# Shaping a nanobody against the G domain of MnmE

How can a binder cover exposed hydrophobic side chains when charges of both signs surround them? This site on the TrmE-type G domain of the tRNA modification GTPase MnmE, from Nitratiruptor sp., mixes leucines with lysines, glutamates and aspartates across a helix and nearby loops. All structures and binding effects described here are computed, and none is measured at the bench.

Target sequence: GFKVAIIGKPNTGKSSLLNALLDYERAIVSDIAGTTRDTIEESVRIGTHLVRFVDTAGIREAHDTIEKIGIERSIQAIEESDIVIAMFDASKPLDAEDKKILELIESYKDQKEFIVVANKVDKGKHLDLSDFDALYMSVKKEITPLTQKLQKLLD

Starting nanobody (VHH): QLQLVESGGGLVQAGGSMRLSCAASGSISGYYMGWHRQAPGKQRELVAAIFFRAKSYDDSVKGRFTISRDNTKNTVYLQMNSLKVEDTAVYYCARQDGEDYNIPDYWGQGTQVTVSS

Computed backbone of the complex, before any changes:
């Protein structure tokens, strides 16, 4: 299976995206031979591919709104993964925390596959991330652009 | 010591276009670069920023202004379209080096943009 990391500053919708992806097509036990129940609960089926999310505990902790990006934790998740989803809040201009994520993308751009998501487009568009081929979406409304892009990358 | 030199300002009629350039004496690659403006009697305000491949804009200029850069020439640009009288200001190029992005570390001397009705 493939490993996917989700990175981004607090309040970009990482936890919402993770929950939406895990509910999309939850992997069944018979398709995951030799794996634990915890691995199944962190996995989703995208087309014919098994996808496992790394550091789901860290992603869920990020909804605690007063914490800054854990840079070392983000680096560990990137290095463990095959694909990295980088989350930005499209409704706000760039800030210092966004710059940290952009530095990580540039540092790993030749080593890892990145999907850039510009979330919260229903609240306005301040960021121009078009040079990343970013997915502009509202995670609470739909995740289809992301699941389609993941399926294409995995195919 | 990094030096930033703006050029391209001048007088333009409302509805017109103008392109500002900011020539840097050193590398701009990997740095947060911004255009700020200051109208008479007003505070200096950030209008556009670029960092790697990401760009952001103030609401007052979104859709009309485009920031870009050429790392091989160490130059940042601001393309200003559909100019309005309220865009009249001195425009400054700036570079921020530190994690604290509240105040740029380097400023240019500025170039005047005057939009007439």
């Amino acid at each position: 299976g493939f490993k996917v990391a989700i990175i981004g500053k607090p309040n970009t919708g990482k936890s919402s995206l993770l929950n939406a992806l895990l509910d999309y097509e939850r992997a069944i036990v018979s398709d995951i031979a030799g794996t634990t129940r915890d691995t199944i609960e962190e996995s989703v089926r995208i087309g014919t591919h098994l996808v496992r999310f790394v550091d789901t505990a860290g992603i869920r902790e990020a909804h605690d709104t007063i914490e800054k990006i854990g840079i070392e934790r983000s680096i560990q998740a990137i290095e463990e993964s095959d694909i990295v989803i980088a989350m930005f809040d499209a409704s706000k201009p760039l800030d210092a925390e966004d710059k940290k994520i952009l530095e990580l993308i540039e540092s790993y751009k030749d080593q890892k596959e990145f999907i850039v998501v510009a979330n919260k487009v229903d609240k306005g568009k301040h960021l121009d991330l078009s040079d990343f081929d970013a997915l502009y979406m509202s995670v609470k409304k739909e995740i289809t652009p992301l699941t389609q892009k993941l399926q294409k990358l995995l195919d | 010591q990094l030096q930033l030199v703006e050029s391209g300002g001048g007088l333009v009629q409302a509805g017109g276009s103008m392109r500002l350039s900011c020539a840097a004496s050193g590398s701009i690659s990997g740095y947060y670069m911004g255009w700020h403006r200051q109208a008479p009697g007003k505070q200096r305000e950030l209008v556009a920023a670029i960092f790697f491949r990401a760009k952001s804009y103030d609401d007052s200029v979104k859709g009309r202004f485009t920031i870009s850069r050429d790392n091989t020439k160490n130059t940042v640009y601001l393309q200003m379209n559909s100019l309005k009288v309220e865009d009249t200001a001195v425009y400054y190029c700036a570079r921020q080096d530190g994690e604290d992005y509240n105040i740029p570390d380097y400023w240019g001397q500025g170039t005047q943009v005057t939009v007439s009705s």

Residues are numbered sequentially along each chain, without an antibody numbering scheme. Each mutant is built on and compared with the current lead, the best design so far.

## CDR2 and its neighbors

Q: What does tyrosine in place of Ala54, in CDR2, do?

A: The mutant ranks far worse and is dropped. Alanine rests against the target's Leu94 and Leu102, whereas tyrosine yields no reliably predicted complex. The space beside these leucines probably suits a methyl group but cannot hold a ring.

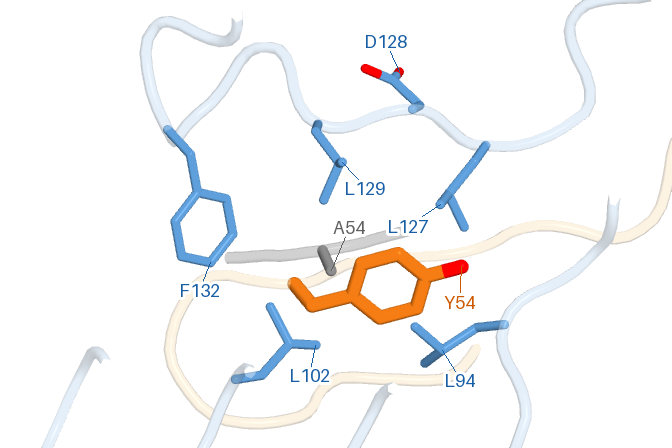
Tyrosine (orange) in place of Ala54 (gray), with target residues in blue, including Leu94, Leu102 and Phe132. Each close-up shows one of several predicted models, with close polar atoms joined by dashes; the description keeps to bonds found in a majority of the models.

Q: What about tyrosine in place of Phe52 in CDR2, together with glycine in place of Tyr101 in CDR3?

A: Computed binding is about the same, and the current lead stays. Tyr52 keeps phenylalanine's contacts with target Glu103 and Glu106 but loses Leu102. Gly101 gives up the old ring's packing against target Ala96 and Lys99. The mutations may each matter little, or they may cancel.

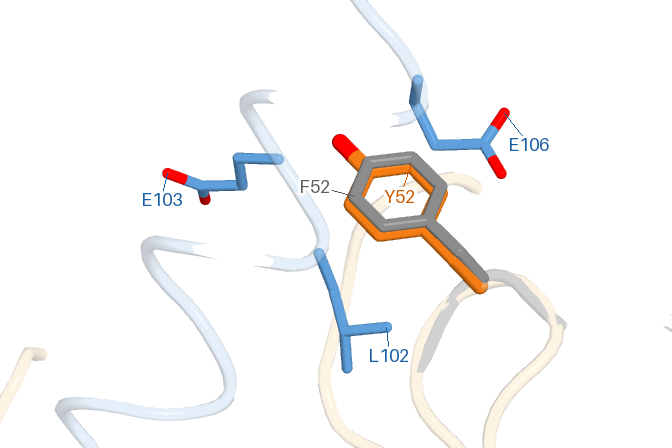
Tyrosine in place of Phe52, with target Leu102, Glu103 and Glu106.

Q: How does threonine in place of Lys55, in CDR2, fare?

A: It is strongly disfavored by the calculation. Lys55 lies against target Asp128, and their backbones share a hydrogen bond; the mutant cannot be placed with confidence. Threonine has the same backbone groups, so that bond alone does not explain the loss.

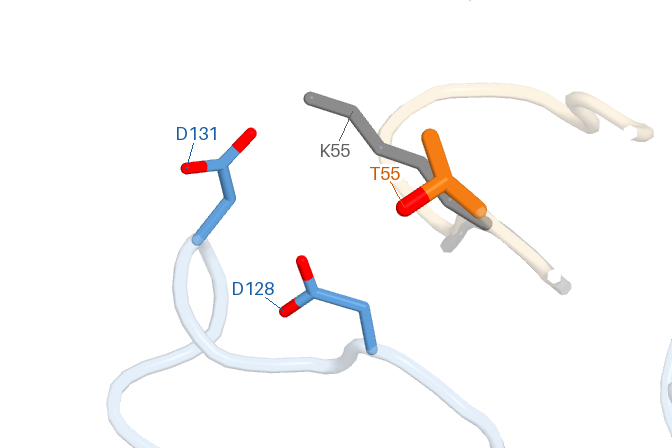
Threonine in place of Lys55, with target Asp128 and Asp131.

Q: What follows from glutamate in place of Tyr32, in CDR1?

A: The ranking hardly moves, so tyrosine stays. Packing against target Lys99 becomes a salt bridge, and binder Tyr101 gains hydrogen bonds to the backbone of target Asp95 and Ala96. Meanwhile binder Ser56 leaves target Pro93, and binder Asp59 loses its hydrogen bond to target His126. The gains and losses may balance.

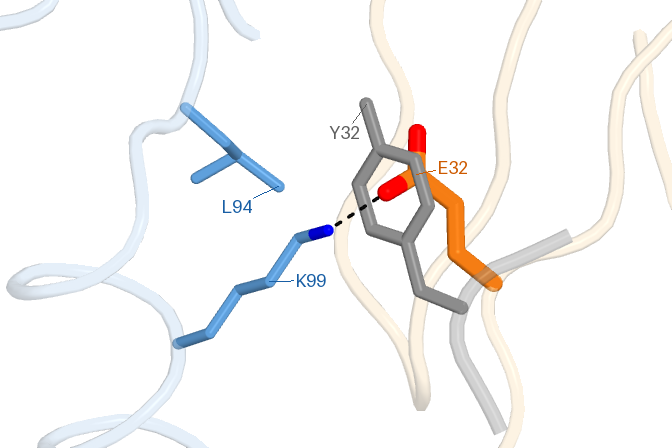
Glutamate in place of Tyr32, with target Leu94 and Lys99.

Q: And aspartate in place of Phe51, in CDR2?

A: Computed binding goes down sharply. The phenyl ring lies across target Lys99, Leu102 and Glu103, while the aspartate mutant has no dependable docking position. A short, charged group is probably a poor cover for leucine and the hydrocarbon stems of its neighbors.

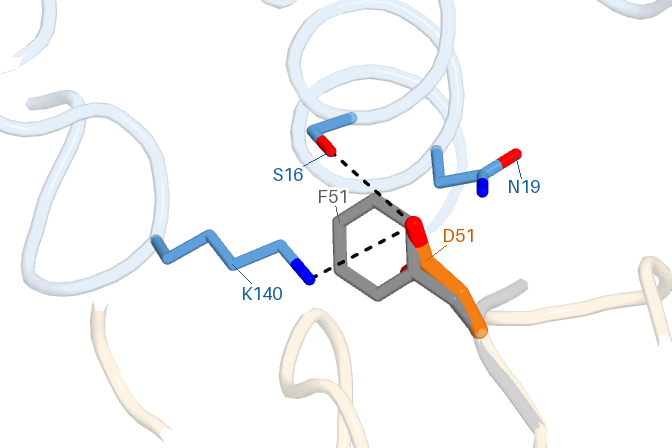
Aspartate in place of Phe51, with the old binder laid onto the new pose and target Ser16, Asn19 and Lys140 drawn.

## The flanking loops, CDR3 and CDR1

Q: What happens with serine in place of Tyr101, in CDR3?

A: This mutant ranks slightly better and becomes the current lead. Tyrosine leans on target Ala96 and Lys99, but serine makes no lasting contact. The ring appears dispensable, although the contacts do not explain the small gain.

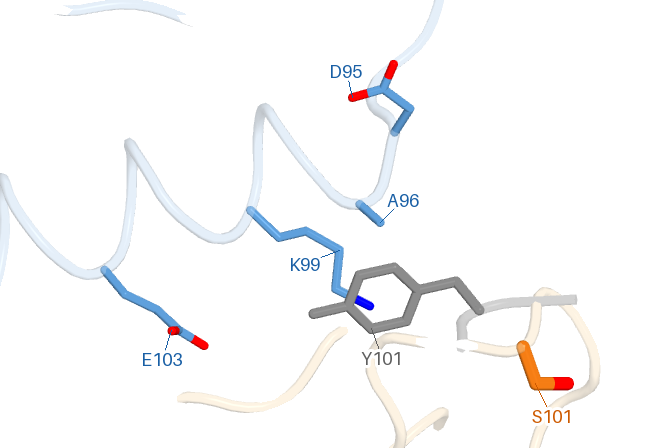
Serine in place of Tyr101, with target Asp95, Ala96, Lys99 and Glu103.

Q: What is the effect of valine in place of Ile28, in CDR1?

A: Computed binding is essentially unchanged, and isoleucine stays. Neither side chain touches the target consistently. New contacts appear elsewhere, including a salt bridge from binder Asp100 to target Lys100 and a backbone hydrogen bond between binder Tyr57 and target His126, without lifting the rank.

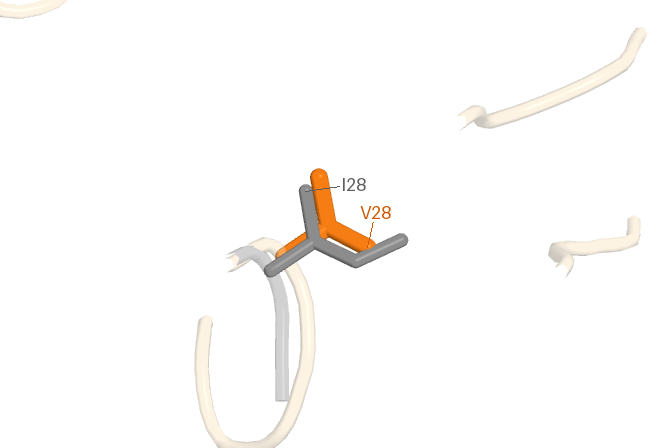
Valine in place of Ile28, with no target residue near enough to draw.

## CDR2 between the target's loop and helix

Q: How does lysine in place of Tyr57, in CDR2, compare?

A: It ranks far worse. Tyr57 hydrogen-bonds through its backbone to target His126, and with lysine the modelled complex becomes uncertain. That bond does not require a ring, so tyrosine may act indirectly by holding this stretch of the nanobody in shape.

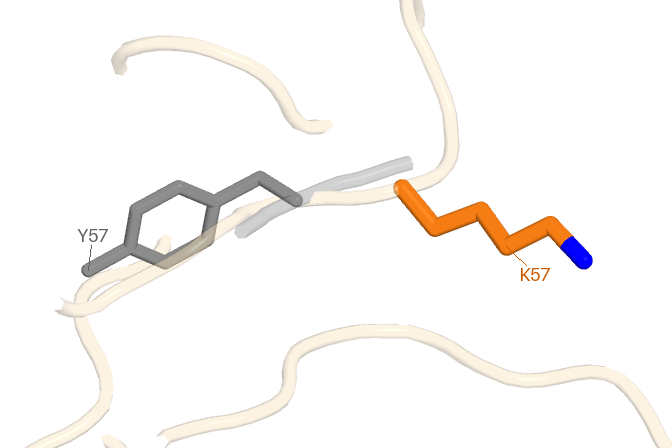
Lysine in place of Tyr57, with the old binder laid onto the new pose and no target residue near enough to draw.

Q: What does leucine in place of Phe51 do?

A: It is computed to be unfavorable. The ring's packing against target Lys99, Leu102 and Glu103 gives way to an unreliable placement. Leucine costs less than aspartate, suggesting that hydrophobicity helps here but that the broad aromatic face also matters.

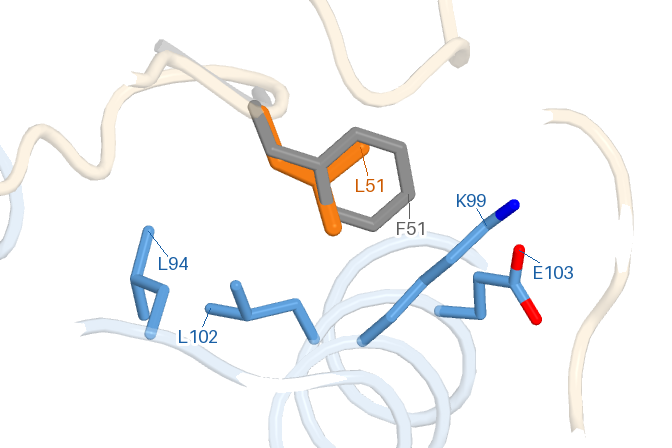
Leucine in place of Phe51, with target Leu94, Lys99, Leu102 and Glu103.

Q: What does leucine in place of the neighboring Phe52 do?

A: Computed binding goes up, and this mutant is now the current lead. Like phenylalanine, leucine touches target Leu102, Glu103 and Glu106. Hydrogen bonds appear elsewhere: from binder Arg53 to the backbone of target Asp131, between the backbones of binder Tyr57 and target His126, and from the backbone of binder Gly98 to target Lys99. A side chain smaller than phenylalanine or tyrosine may let CDR2 settle more closely.

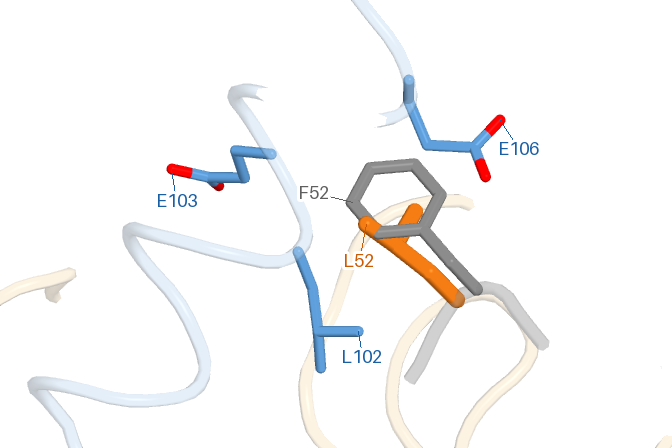
Leucine in place of Phe52, with target Leu102, Glu103 and Glu106.

## Charged residues around the interface

Q: What comes of aspartate in place of Glu99, in CDR3?

A: The mutant ranks worse and is set aside. Either acid sits near the like charge of target Glu103. Binder Asp58 gains a salt bridge with target Lys125, but binder Tyr57 and Asp59 lose hydrogen bonds to target His126. That loosening may account for the decline.

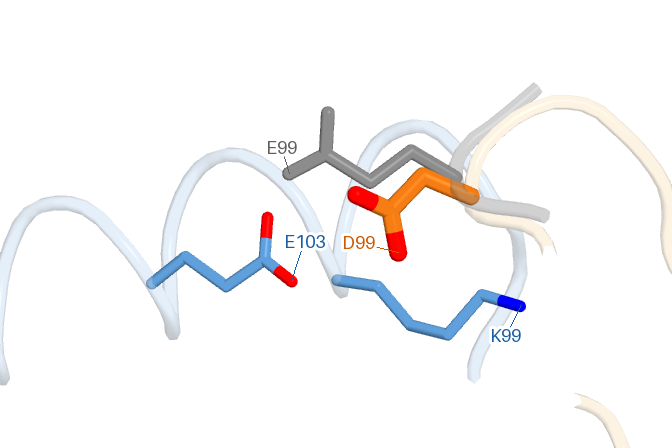
Aspartate in place of Glu99, with target Lys99 and Glu103.

Q: How does threonine in place of Lys55 fare now that the binder carries Leu52 and Ser101?

A: Again it ranks far worse. Lysine's backbone pairs with that of target Asp128, while threonine leaves no trustworthy complex. Its side chain branches close to the backbone and may make the pairing geometry harder to adopt.

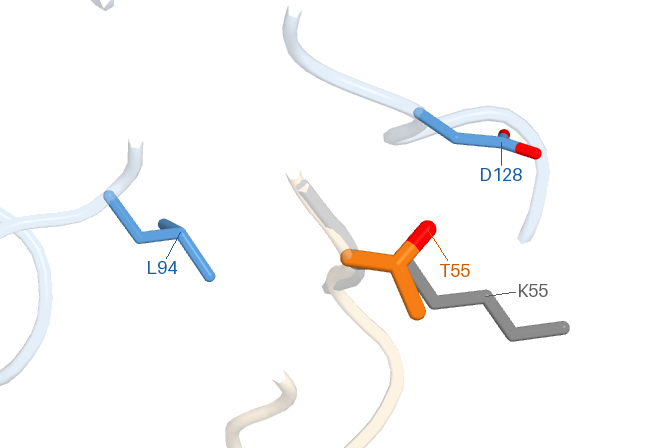
Threonine in place of Lys55, with target Leu94 and Asp128.

Q: What about asparagine in place of Asp58 in CDR2, with aspartate in place of Gln96 in CDR3?

A: The pair is disfavored by the calculation. Binder residue 58 only grazes target His126 in either form. Binder Asp96 turns a marginal contact with target Lys99 into a salt bridge, and binder Lys62 gains packing against target Lys125. These contacts do not explain the drop, and neither mutation can be singled out.

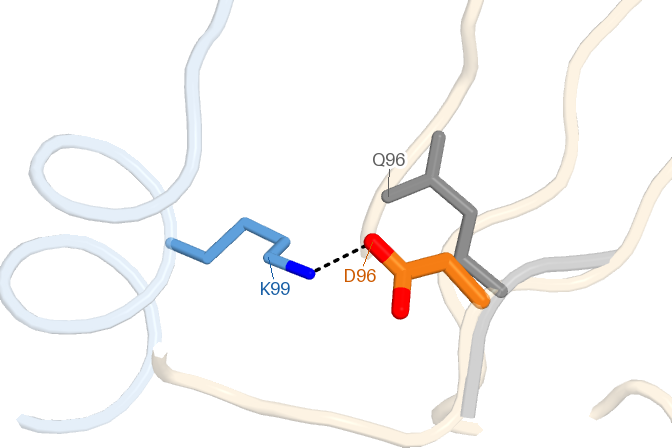
Aspartate in place of Gln96, with target Lys99.

Q: What about isoleucine in place of Tyr32 in CDR1, with aspartate in place of Glu99 in CDR3?

A: The mutant ranks far better, and both mutations enter the current lead. Ile32 keeps tyrosine's contact with target Lys99 and also reaches target Asp95. Where glutamate sits near the like-charged target Glu103, Asp99 forms a salt bridge with target Lys99 and rests against target Lys100.

The wider interface shifts too. Target Leu94 exchanges binder Ala54 for Ala49, and the backbone of binder Asp100 bonds to target Lys68, while binder Gly98 loses its bond to target Lys99. Since Asp99 alone ranks worse, its effect may depend on Ile32. Isoleucine is not tried alone, so the credit belongs to the pair.

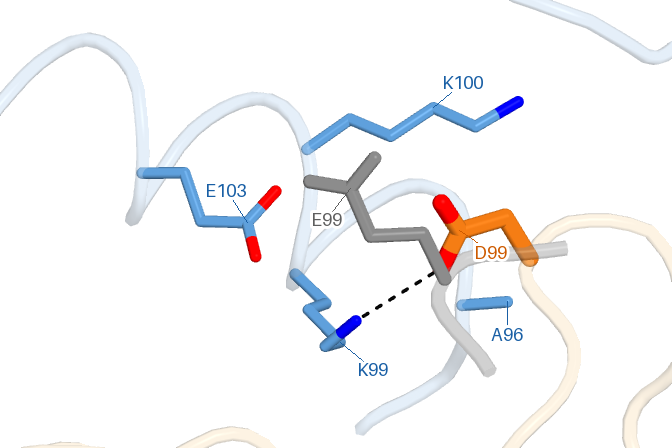
Aspartate in place of Glu99, with target Ala96, Lys99, Lys100 and Glu103.

Q: What happens with aspartate in place of Asn102, in CDR3?

A: It ranks about level, and asparagine stays. Both residues touch target Asp95 and hydrogen-bond to the backbone of target Ala96. The new acid brings a like charge near Asp95, and binder Asp100 loses its salt bridge with target Lys68, yet the net predicted cost is negligible.

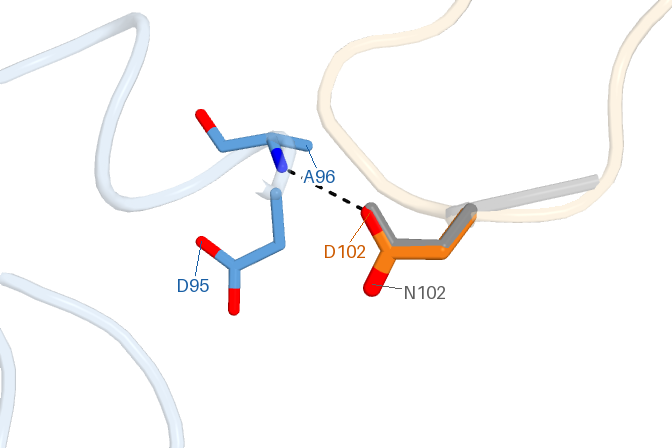
Aspartate in place of Asn102, with target Asp95 and Ala96.

Q: How does threonine in place of Lys55 fare once the binder also carries Ile32 and Asp99?

A: Computed binding goes down slightly, so lysine stays. This time threonine preserves the backbone bond with target Asp128. However, binder Arg53 loses its hydrogen bond to target Asp131 and nears the like charge of target Lys109, and binder Asp100 loses its backbone bond to target Lys68. Better anchoring elsewhere may cushion a mutation that is very costly in the earlier designs.

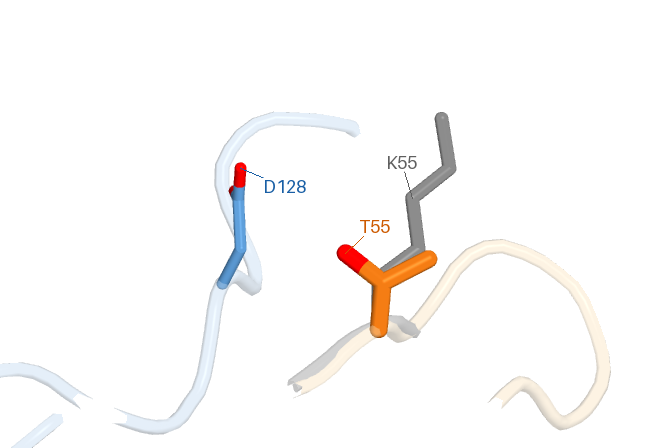
Threonine in place of Lys55, with target Asp128.

## The interface as a whole

The best design carries isoleucine in place of Tyr32, leucine in place of Phe52, aspartate in place of Glu99 and serine in place of Tyr101. It ranks far better than the starting nanobody, and its interface is predicted with confidence.

Final sequence: QLQLVESGGGLVQAGGSMRLSCAASGSISGYIMGWHRQAPGKQRELVAAIFLRAKSYDDSVKGRFTISRDNTKNTVYLQMNSLKVEDTAVYYCARQDGDDSNIPDYWGQGTQVTVSS

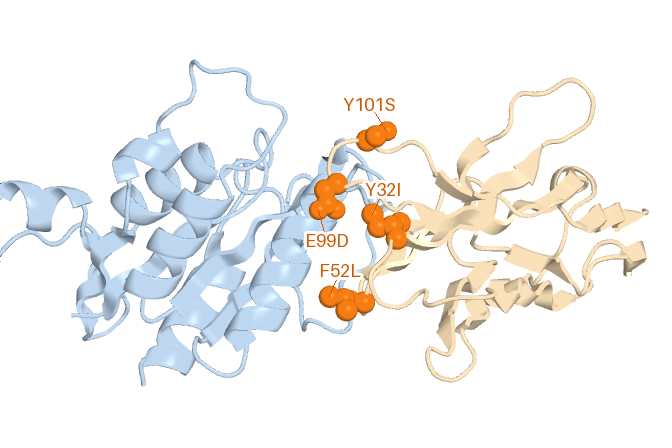
The whole final complex, with the target pale blue, the binder pale orange and the side chains that differ from the start as orange spheres.

The predictions favor a closely fitted hydrophobic center around target Leu102. In the binder, that means an aromatic ring at 51, leucine in preference to a ring at 52, and a small side chain at 54. Binder Ala49 and Ser56 cover the adjoining target Leu94.

Beside this center, the favored design holds the target's loop through backbone hydrogen bonds, from binder Lys55 to target Asp128 and from binder Tyr57 to target His126. Framework residues Asp59 and Lys62 add bonds to target His126 and Lys125. Opposite charges meet around the edge: binder Arg53 with target Glu106, binder Asp100 with target Lys68, and binder Asp99 with target Lys99. Asp99 is favored in the company of Ile32, and a small serine suffices at binder position 101.

The calculation disfavors a bulky ring at binder position 54, aspartate or leucine at 51, threonine at 55 and lysine at 57, even though the last two positions bond through their backbones. It also gives no automatic reward for a new salt bridge, so an added charge is best judged by what happens across the whole predicted interface.